The target is the CRISPR-associated protein Cas1 from Bacteroidales, possibly a single domain, whose residues are written without a prefix: MLKRALFFSTPFCLSLRDNQLVIATKEAPNLRKSVPIEDIGVVVLEHQQTTVTLPLLNALSDRNVAVAFATATGCPTPC

The starting antibody Fv, with heavy (H:) and light (L:) chains each numbered sequentially: VH: QVQLQQSGAEVKKPGESLKISCEASGYNLRYLYIGWVRQMPGKGLEWMGIILVANSDKRYSPPFQGQVTITADRSITTAYLEWSSLKASDTAMYYCARINYYDGAPSFDPWGQGTLVTVSS VL: DIQMTQSPDSLAVSLGERATINCESSQTLLDDGYSYNDLAWYQQKPGQPPKLLISWVIRRASGVPDRFSGSGSGTSFTLTISSLQAEDVAVYYCQQEHKNLFTFGQGTRLEIK

Here is the predicted structure of the unmutated complex.
Amino acid sequence: MLKRALFFSTPFCLSLRDNQLVIATKEAPNLRKSVPIEDIGVVVLEHQQTTVTLPLLNALSDRNVAVAFATATGCPTPC
Amino acid sequence: QVQLQQSGAEVKKPGESLKISCEASGYNLRYLYIGWVRQMPGKGLEWMGIILVANSDKRYSPPFQGQVTITADRSITTAYLEWSSLKASDTAMYYCARINYYDGAPSFDPWGQGTLVTVSS
Amino acid sequence: DIQMTQSPDSLAVSLGERATINCESSQTLLDDGYSYNDLAWYQQKPGQPPKLLISWVIRRASGVPDRFSGSGSGTSFTLTISSLQAEDVAVYYCQQEHKNLFTFGQGTRLEIK
Repeated sequence: MLKRALFFSTPFCLSLRDNQLVIATKEAPNLRKSVPIEDIGVVVLEHQQTTVTLPLLNALSDRNVAVAFATATGCPTPC
Repeated sequence: QVQLQQSGAEVKKPGESLKISCEASGYNLRYLYIGWVRQMPGKGLEWMGIILVANSDKRYSPPFQGQVTITADRSITTAYLEWSSLKASDTAMYYCARINYYDGAPSFDPWGQGTLVTVSS
Repeated sequence: DIQMTQSPDSLAVSLGERATINCESSQTLLDDGYSYNDLAWYQQKPGQPPKLLISWVIRRASGVPDRFSGSGSGTSFTLTISSLQAEDVAVYYCQQEHKNLFTFGQGTRLEIK
């Protein structure tokens, strides 16, 4: 089964709704997309200003979705 | 960055088999997703399918399911598009592109240069 | 299942003038009420592969001039070229992804008037 490897290299707000990952941009919060968690293989968080909710992390863990944290190569904090 | 190099143009007859290639090179090839896109002469872009090169997990666009085979060889970071029996209606330009999941919204970037396939009697 | 319909099929615009290309999705909202605002725009010049212009409705790809902008939400989206240049002669495609299916619009041919 083809699974998505989702990379978040700019600030996003990531949350859970109806067993789906909800992706919202911070610069235009009305721009949203949802992805069923069963379609996700890994989530890579590359920006320190990206926020995630605990319900989302629990749902990802329940489905054995890996969550990786990468230091932003250009801007880990001082941006 | 990632670069995609496709195999050369092909001139074939109906009923012949064909396998064309898309070789990826560059940085950050972990989780390399390659999509295939057909463009018939004078027509628009049609997504055919996607493959994750690392494990050959794939998905076809419904019209192309059973019409082509998408495969990969992870050792040379290459995806393939294959026909067992070509038809004249398969005459088209075939592009590969990396499907980029950066920022959670998939898009096609970069694109290969294209492989022109001509099928005529 | 999603169809992307572009309008117009072709247009001619004078150099330095504004060009506007529309893209409409057949899908309004899914069962969960979420918006699908992950639209991308591509430029294909004669004899070349397509090139990504805009992702996430509004985000210009690296190296894309400021005269290109995207807007829209829901089912209706627009690509705007604020001051047309000669090198902008191309076919433009919108693209959306829904449930791991990728759909391109039929294309809009842009020419110099």

All structures and outcomes here are computed predictions, and none has been measured in an experiment.

The first variant has proline in place of H:Tyr102, asparagine in place of H:Pro106 and tryptophan in place of L:Tyr34. H:Tyr102 lies against the target's Phe7, H:Pro106 grazes Lys33, and L:Tyr34 hydrogen-bonds to Arg17 beside Val22 and Ser34. The variant is inferior by the score, and the starting design remains the incumbent. Proline keeps the Phe7 contact and asparagine touches little, while tryptophan ends up at Arg4 and Pro36. L:Asn37 also loses a backbone bond to Arg32, so displacement of CDR-L1 may be the cost.

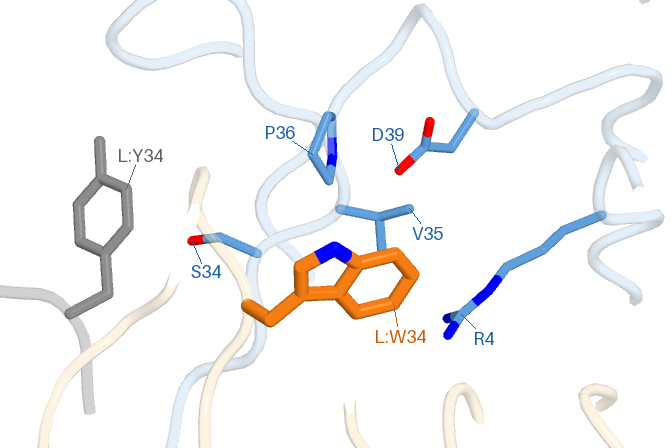
Tryptophan (orange) in place of L:Tyr34 (gray, from the old binder overlaid on the new pose), with target Arg4, Ser34 and Pro36 in blue. These views use one predicted model apiece and draw its polar contacts as dashes; the text follows the consensus of the predictions, so the two can differ.

Next come asparagine in place of H:Tyr31, glutamate in place of H:Tyr101 and phenylalanine in place of L:Tyr34. H:Tyr31 covers Ala5, Phe7 and Val42, H:Tyr101 rests on Arg4 and Leu6, and L:Tyr34 bonds to Arg17. The result is a predicted loss. Glutamate forms a salt bridge with Arg4, but asparagine only skims the nonpolar patch, and phenylalanine, lacking a hydroxyl, leaves Arg17 for Arg32. The new charge pair probably cannot repay these losses.

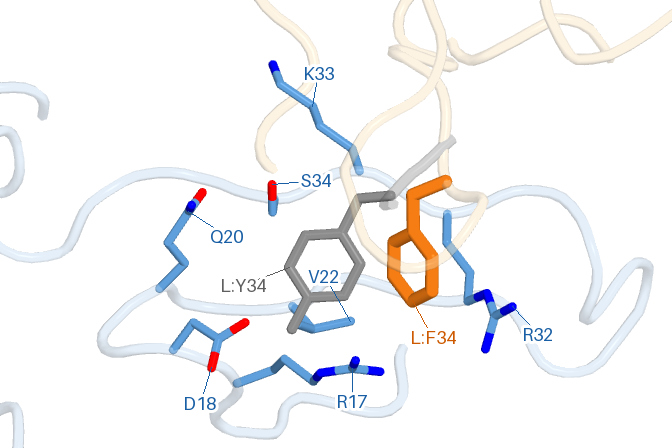
Phenylalanine in place of L:Tyr34, with target Arg17, Val22, Arg32 and Ser34.

The third variant puts leucine in place of H:Gly104, a CDR-H3 residue lightly touching Leu6, Phe7, Phe8, Ile23 and Lys33. It is expected to be a much weaker binder, and the complex can no longer be modelled reliably. Although the surroundings are largely hydrophobic, the loop probably sits too close to admit a large side chain, or needs glycine's backbone freedom.

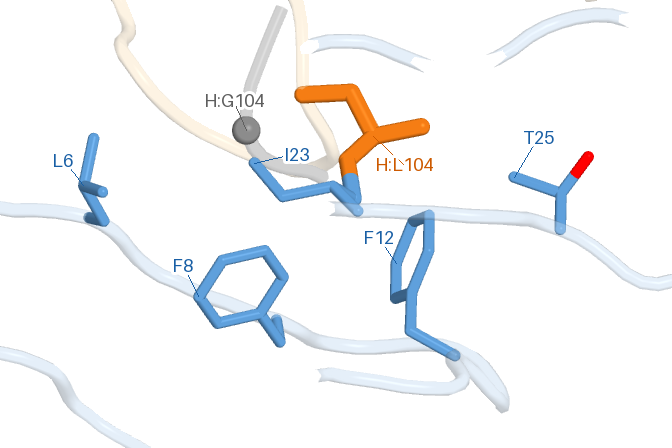
Leucine in place of H:Gly104, with target Leu6, Phe8, Phe12 and Ile23.

Another single swap puts leucine in place of L:Asn37, which lies against Leu31 and shares a backbone hydrogen bond with Arg32. This variant is superior by the score and becomes the incumbent. The leucine makes no consistent target contact, while nearby L:Tyr34 moves from Ser34 to Arg32. The contacts do not explain the gain, though CDR-L1 may have settled differently.

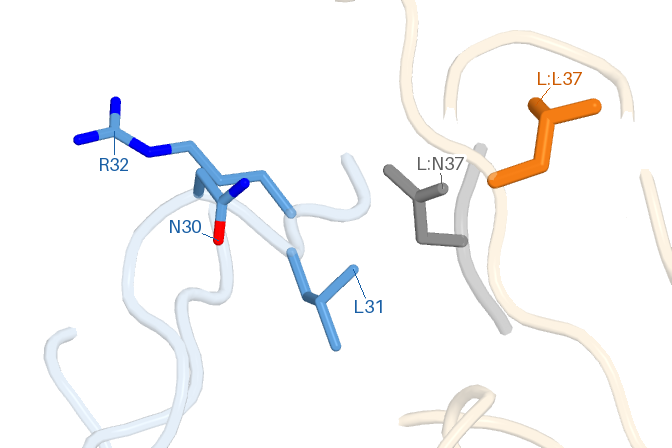
Leucine in place of L:Asn37, with target Asn30, Leu31 and Arg32.

The fifth variant adds leucine in place of H:Tyr101, serine in place of L:Tyr34 and tyrosine in place of L:Ser35. The old tyrosines rest on Arg4 and Leu6, and on Arg32, respectively, and L:Ser35 has no regular partner. A large predicted loss follows. Leucine keeps only Arg4, serine stays against Arg32, and the new tyrosine bonds to Arg32 through its backbone. H:Asp103 loses a hydrogen bond to Ser9, which suggests that the disturbance spreads along CDR-H3.

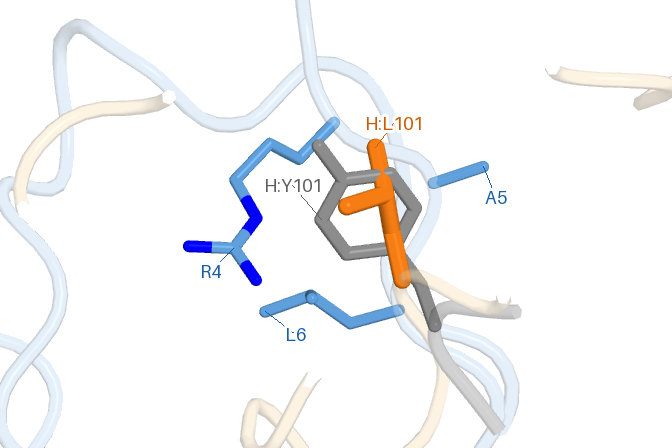
Leucine in place of H:Tyr101, with target Arg4, Ala5 and Leu6.

The sixth repeats leucine in place of H:Tyr101 and serine in place of L:Tyr34, again removing the rings from Arg4, Leu6 and Arg32, but keeps L:Ser35. It is inferior to the incumbent by the score. Leucine now meets Ala5 and serine hardly reaches Arg32, so reduced contact may account for the loss. The drop is smaller than before, implying that tyrosine at L:35 is a further burden in this combination.

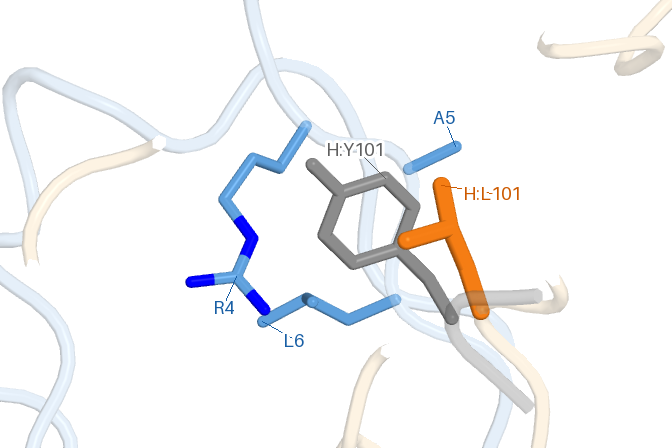
Leucine in place of H:Tyr101, here with L:Ser35 retained, beside target Arg4, Ala5 and Leu6.

The next variant has tyrosine in place of L:Arg59 and aspartate in place of L:Asn100. The CDR-L2 arginine hydrogen-bonds to Thr10 and pairs with Glu27, while the CDR-L3 asparagine brushes Arg4. Much weaker binding is predicted. Tyrosine offers Glu27 only a neutral hydrogen bond and lets go of Thr10. Aspartate bridges to Arg4 but also approaches the like charge of Asp39, so either swap could be costly.

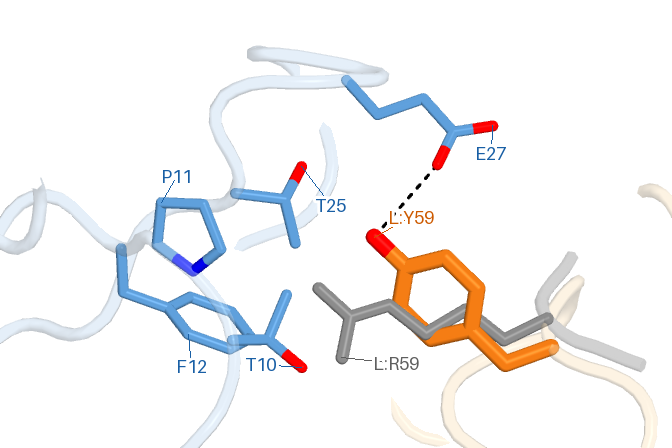
Tyrosine in place of L:Arg59, with target Thr10, Phe12 and Glu27.

Variant eight carries lysine in place of H:Tyr33 and phenylalanine in place of H:Asp103. The tyrosine contacts Leu2 and Ala5 and hydrogen-bonds to the backbone of Lys3 and Ala5. The aspartate bonds to Phe7, Ser9 and Thr10 and sits against Phe12. By the score the variant is far inferior, and no dependable binding arrangement emerges. Lysine lacks the ring and hydroxyl, and phenylalanine lacks hydrogen-bonding side-chain atoms, so both holds on the target's N-terminal stretch are probably compromised.

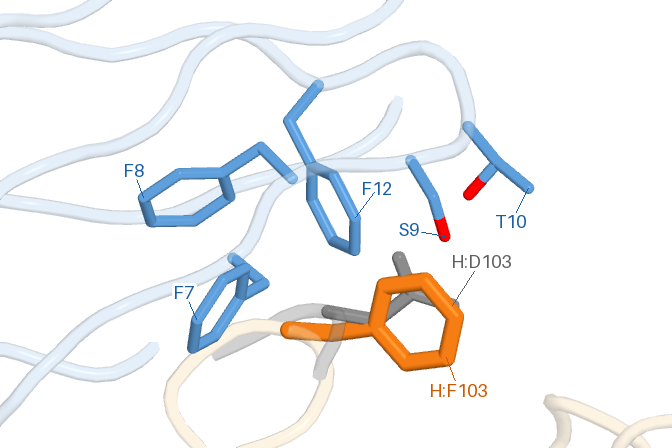
Phenylalanine in place of H:Asp103, with target Phe7, Ser9, Thr10 and Phe12.

The ninth variant puts leucine in place of L:Arg59, the partner of Thr10 and Glu27, with no other swap. The predicted loss is large. Leucine merely grazes Phe12, and L:Glu97 loses its backbone bond to Lys33. Together with the tyrosine variant, this suggests that the site needs a long, positive hydrogen-bond donor.

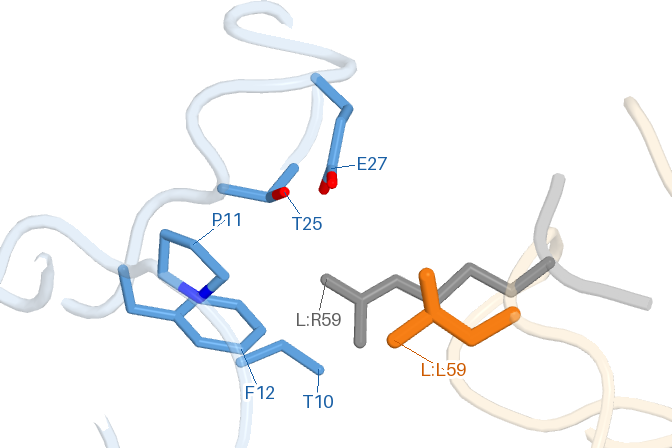
Leucine in place of L:Arg59, with target Thr10, Phe12 and Glu27.

Tryptophan then goes in place of both H:Gly104, close to Leu6, Phe8 and Ile23, and L:Asp38, which forms a salt bridge with Lys33. This design is expected to be a far weaker binder, and its position on the target becomes uncertain. Crowding at H:104 would fit the earlier leucine result, although removing the partner of Lys33 may also contribute.

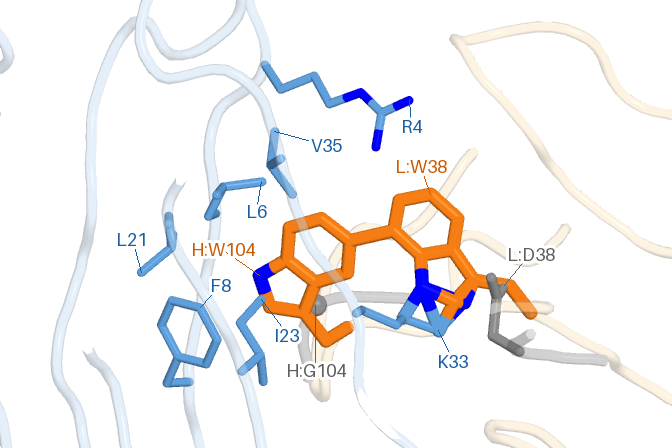
Tryptophans in place of H:Gly104 and L:Asp38, with target Leu6, Phe8, Ile23 and Lys33.

The eleventh variant has aspartate in place of H:Leu52, leucine in place of H:Phe108 and arginine in place of L:Lys99. H:Leu52 brushes Leu2, H:Phe108 makes no lasting contact, and L:Lys99 just reaches Arg4. The outcome is a predicted gain, and all three swaps pass into the incumbent. Arginine lies against Pro36 and forms salt bridges with Glu38 and Asp39, while the other new residues touch little or nothing. A broad guanidinium group suits neighbouring carboxylates and is a plausible source of the gain, but it is not tested alone.

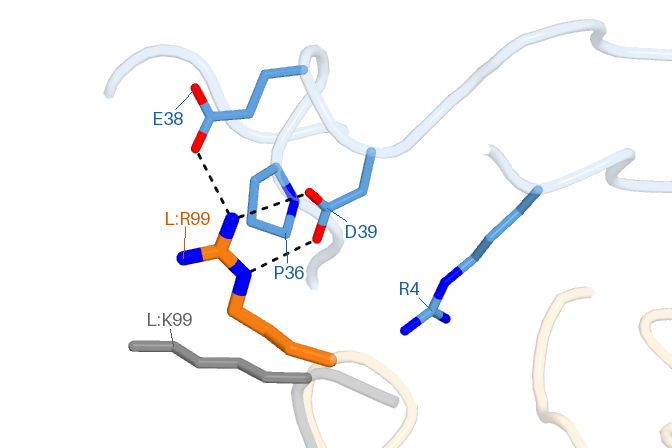
Arginine in place of L:Lys99, with target Arg4, Pro36, Glu38 and Asp39.

Next are glutamate in place of H:Asp57, aspartate in place of L:Tyr34 and asparagine in place of L:Tyr36. H:Asp57 contacts Met1 and Leu2, and L:Tyr34 now rests on Asn30 and Arg32. L:Tyr36 bonds to Arg17 and spreads over Val22, Arg32, Lys33 and Ser34. The variant is inferior by the score. Glutamate preserves the old contacts, but the L:34 aspartate keeps only Arg32, and asparagine scarcely reaches the target. L:Ser35 also loses its backbone bond to Arg32, pointing to a loosened CDR-L1.

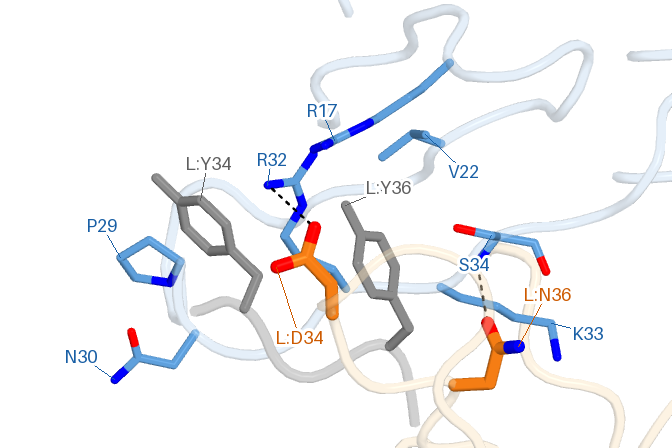
Asparagine in place of L:Tyr36 and aspartate in place of L:Tyr34, with target Arg17, Val22, Asn30 and Arg32.

Variant thirteen pairs leucine in place of H:Tyr101, which rests on Arg4 and Leu6, with serine in place of L:Asn100, now against Leu2. It is expected to be a stronger binder and takes over as the incumbent. Leucine contacts Phe7 and shares a backbone hydrogen bond with it, while Arg4 gains a hydrogen bond from serine and a contact with H:Pro106. The same leucine appears in two earlier losses without reaching Phe7, so any benefit from it seems to depend on the surrounding residues.

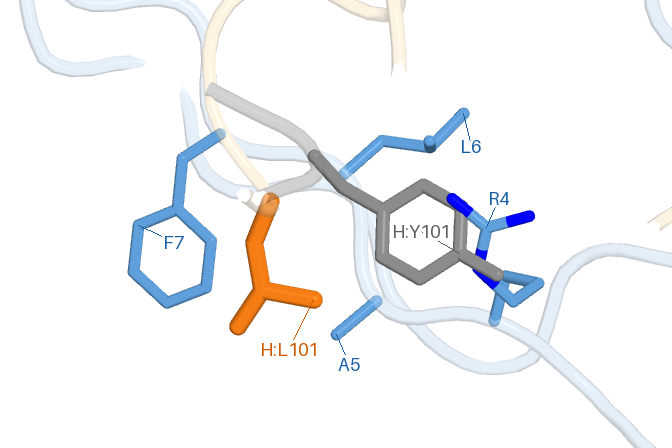
Leucine in place of H:Tyr101, with target Arg4, Leu6 and Phe7.

The fourteenth variant has proline in place of L:Asp32, which pairs with Arg17, and tyrosine in place of L:Ser35, whose backbone bonds to Asn30 and Arg32. It is about level by the score, so the incumbent stays. Proline only grazes Arg17, and tyrosine finds no consistent partner. A new backbone bond between H:Gly104 and Phe7 may compensate, or the lost contacts may count for little.

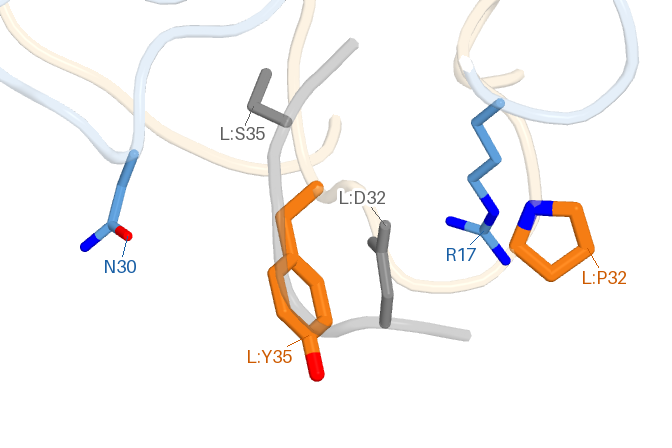
Tyrosine in place of L:Ser35 and proline in place of L:Asp32, with target Arg17 and Asn30.

Another variant puts serine in place of L:Tyr34 and tyrosine in place of L:Ser35, both of which engage Asn30 and Arg32. Predicted binding is essentially unchanged, and neither swap is kept. Serine brushes Gln20 and Ser34, tyrosine skims Arg32 through Ser34, and H:Asp103 gains a bond to Thr10. The ring at L:34 thus appears dispensable in this setting, despite the earlier losses that involve it.

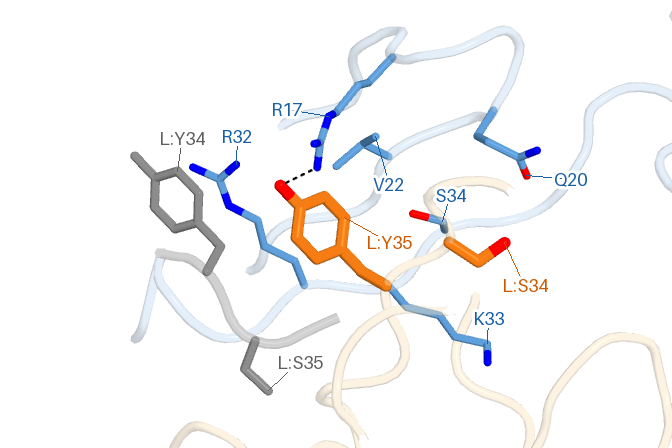
Tyrosine in place of L:Ser35 and serine in place of L:Tyr34, with the old binder overlaid on the new pose beside target Gln20, Arg32, Lys33 and Ser34.

Variant sixteen puts tyrosine in place of L:Trp56, a CDR-L2 residue that contacts Phe12, Ile23, Thr25, Leu31, Arg32 and Lys33. The swap brings a predicted loss. Tyrosine retains only Phe12, and new CDR-L1 contacts with Leu31 and Arg32 do not make up the difference. The larger indole ring is probably needed to span this surface.

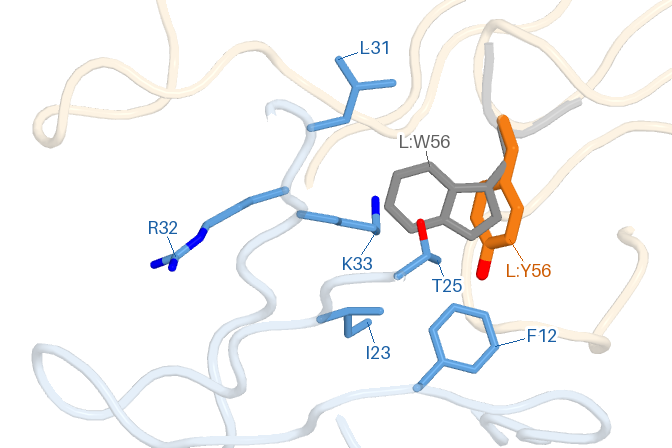
Tyrosine in place of L:Trp56, with target Phe12, Ile23, Thr25, Leu31, Arg32 and Lys33.

The best design is variant thirteen, which is far superior to the start by the score and has a confidently modelled interface. It carries H:Asp52, H:Leu101, H:Leu108, L:Leu37, L:Arg99 and L:Ser100: VH: QVQLQQSGAEVKKPGESLKISCEASGYNLRYLYIGWVRQMPGKGLEWMGIIDVANSDKRYSPPFQGQVTITADRSITTAYLEWSSLKASDTAMYYCARINLYDGAPSLDPWGQGTLVTVSS VL: DIQMTQSPDSLAVSLGERATINCESSQTLLDDGYSYLDLAWYQQKPGQPPKLLISWVIRRASGVPDRFSGSGSGTSFTLTISSLQAEDVAVYYCQQEHRSLFTFGQGTRLEIK

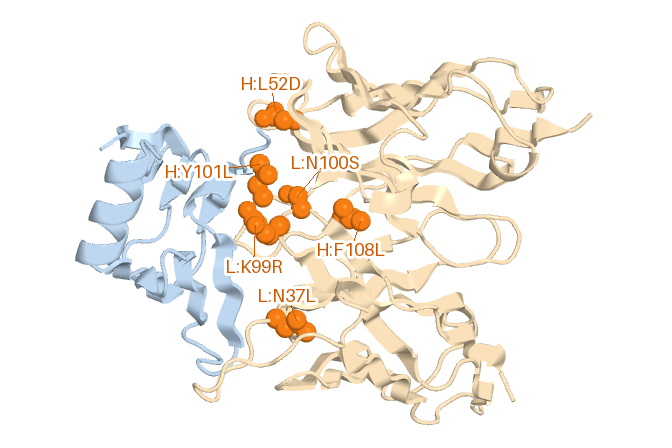
The final complex, with the target pale blue, the binder pale orange and the side chains that differ from the start as orange spheres.

The predictions favor a heavy chain that follows the target's N-terminal stretch closely. H:Tyr31 covers Ala5, Phe7 and Val42, H:Tyr33 bonds to the backbone of Lys3 and Ala5, and H:Asp103 holds Phe7 and Ser9, although none is tested alone. Glycine is favored at H:104, where even a hydrophobic side chain like leucine appears not to fit. Leucine at H:101 is favored in company with L:Ser100, a neutral partner for Arg4.

On the light chain, single swaps support tryptophan at L:56 for the surface around Phe12, Ile23 and Leu31, arginine at L:59 for Thr10 and Glu27, and leucine over asparagine at L:37. The best model also matches charges, with L:Arg99 facing Glu38 and Asp39, L:Asp38 facing Lys33, and L:Glu97 facing Arg4 and Lys33. L:Tyr36 seems worth keeping, whereas L:32, L:34 and L:35 tolerate some paired swaps in the final background. The predictions argue against bulk at H:104, a smaller ring at L:56, a neutral residue at L:59 and, less certainly, an added negative charge near the target's Asp39.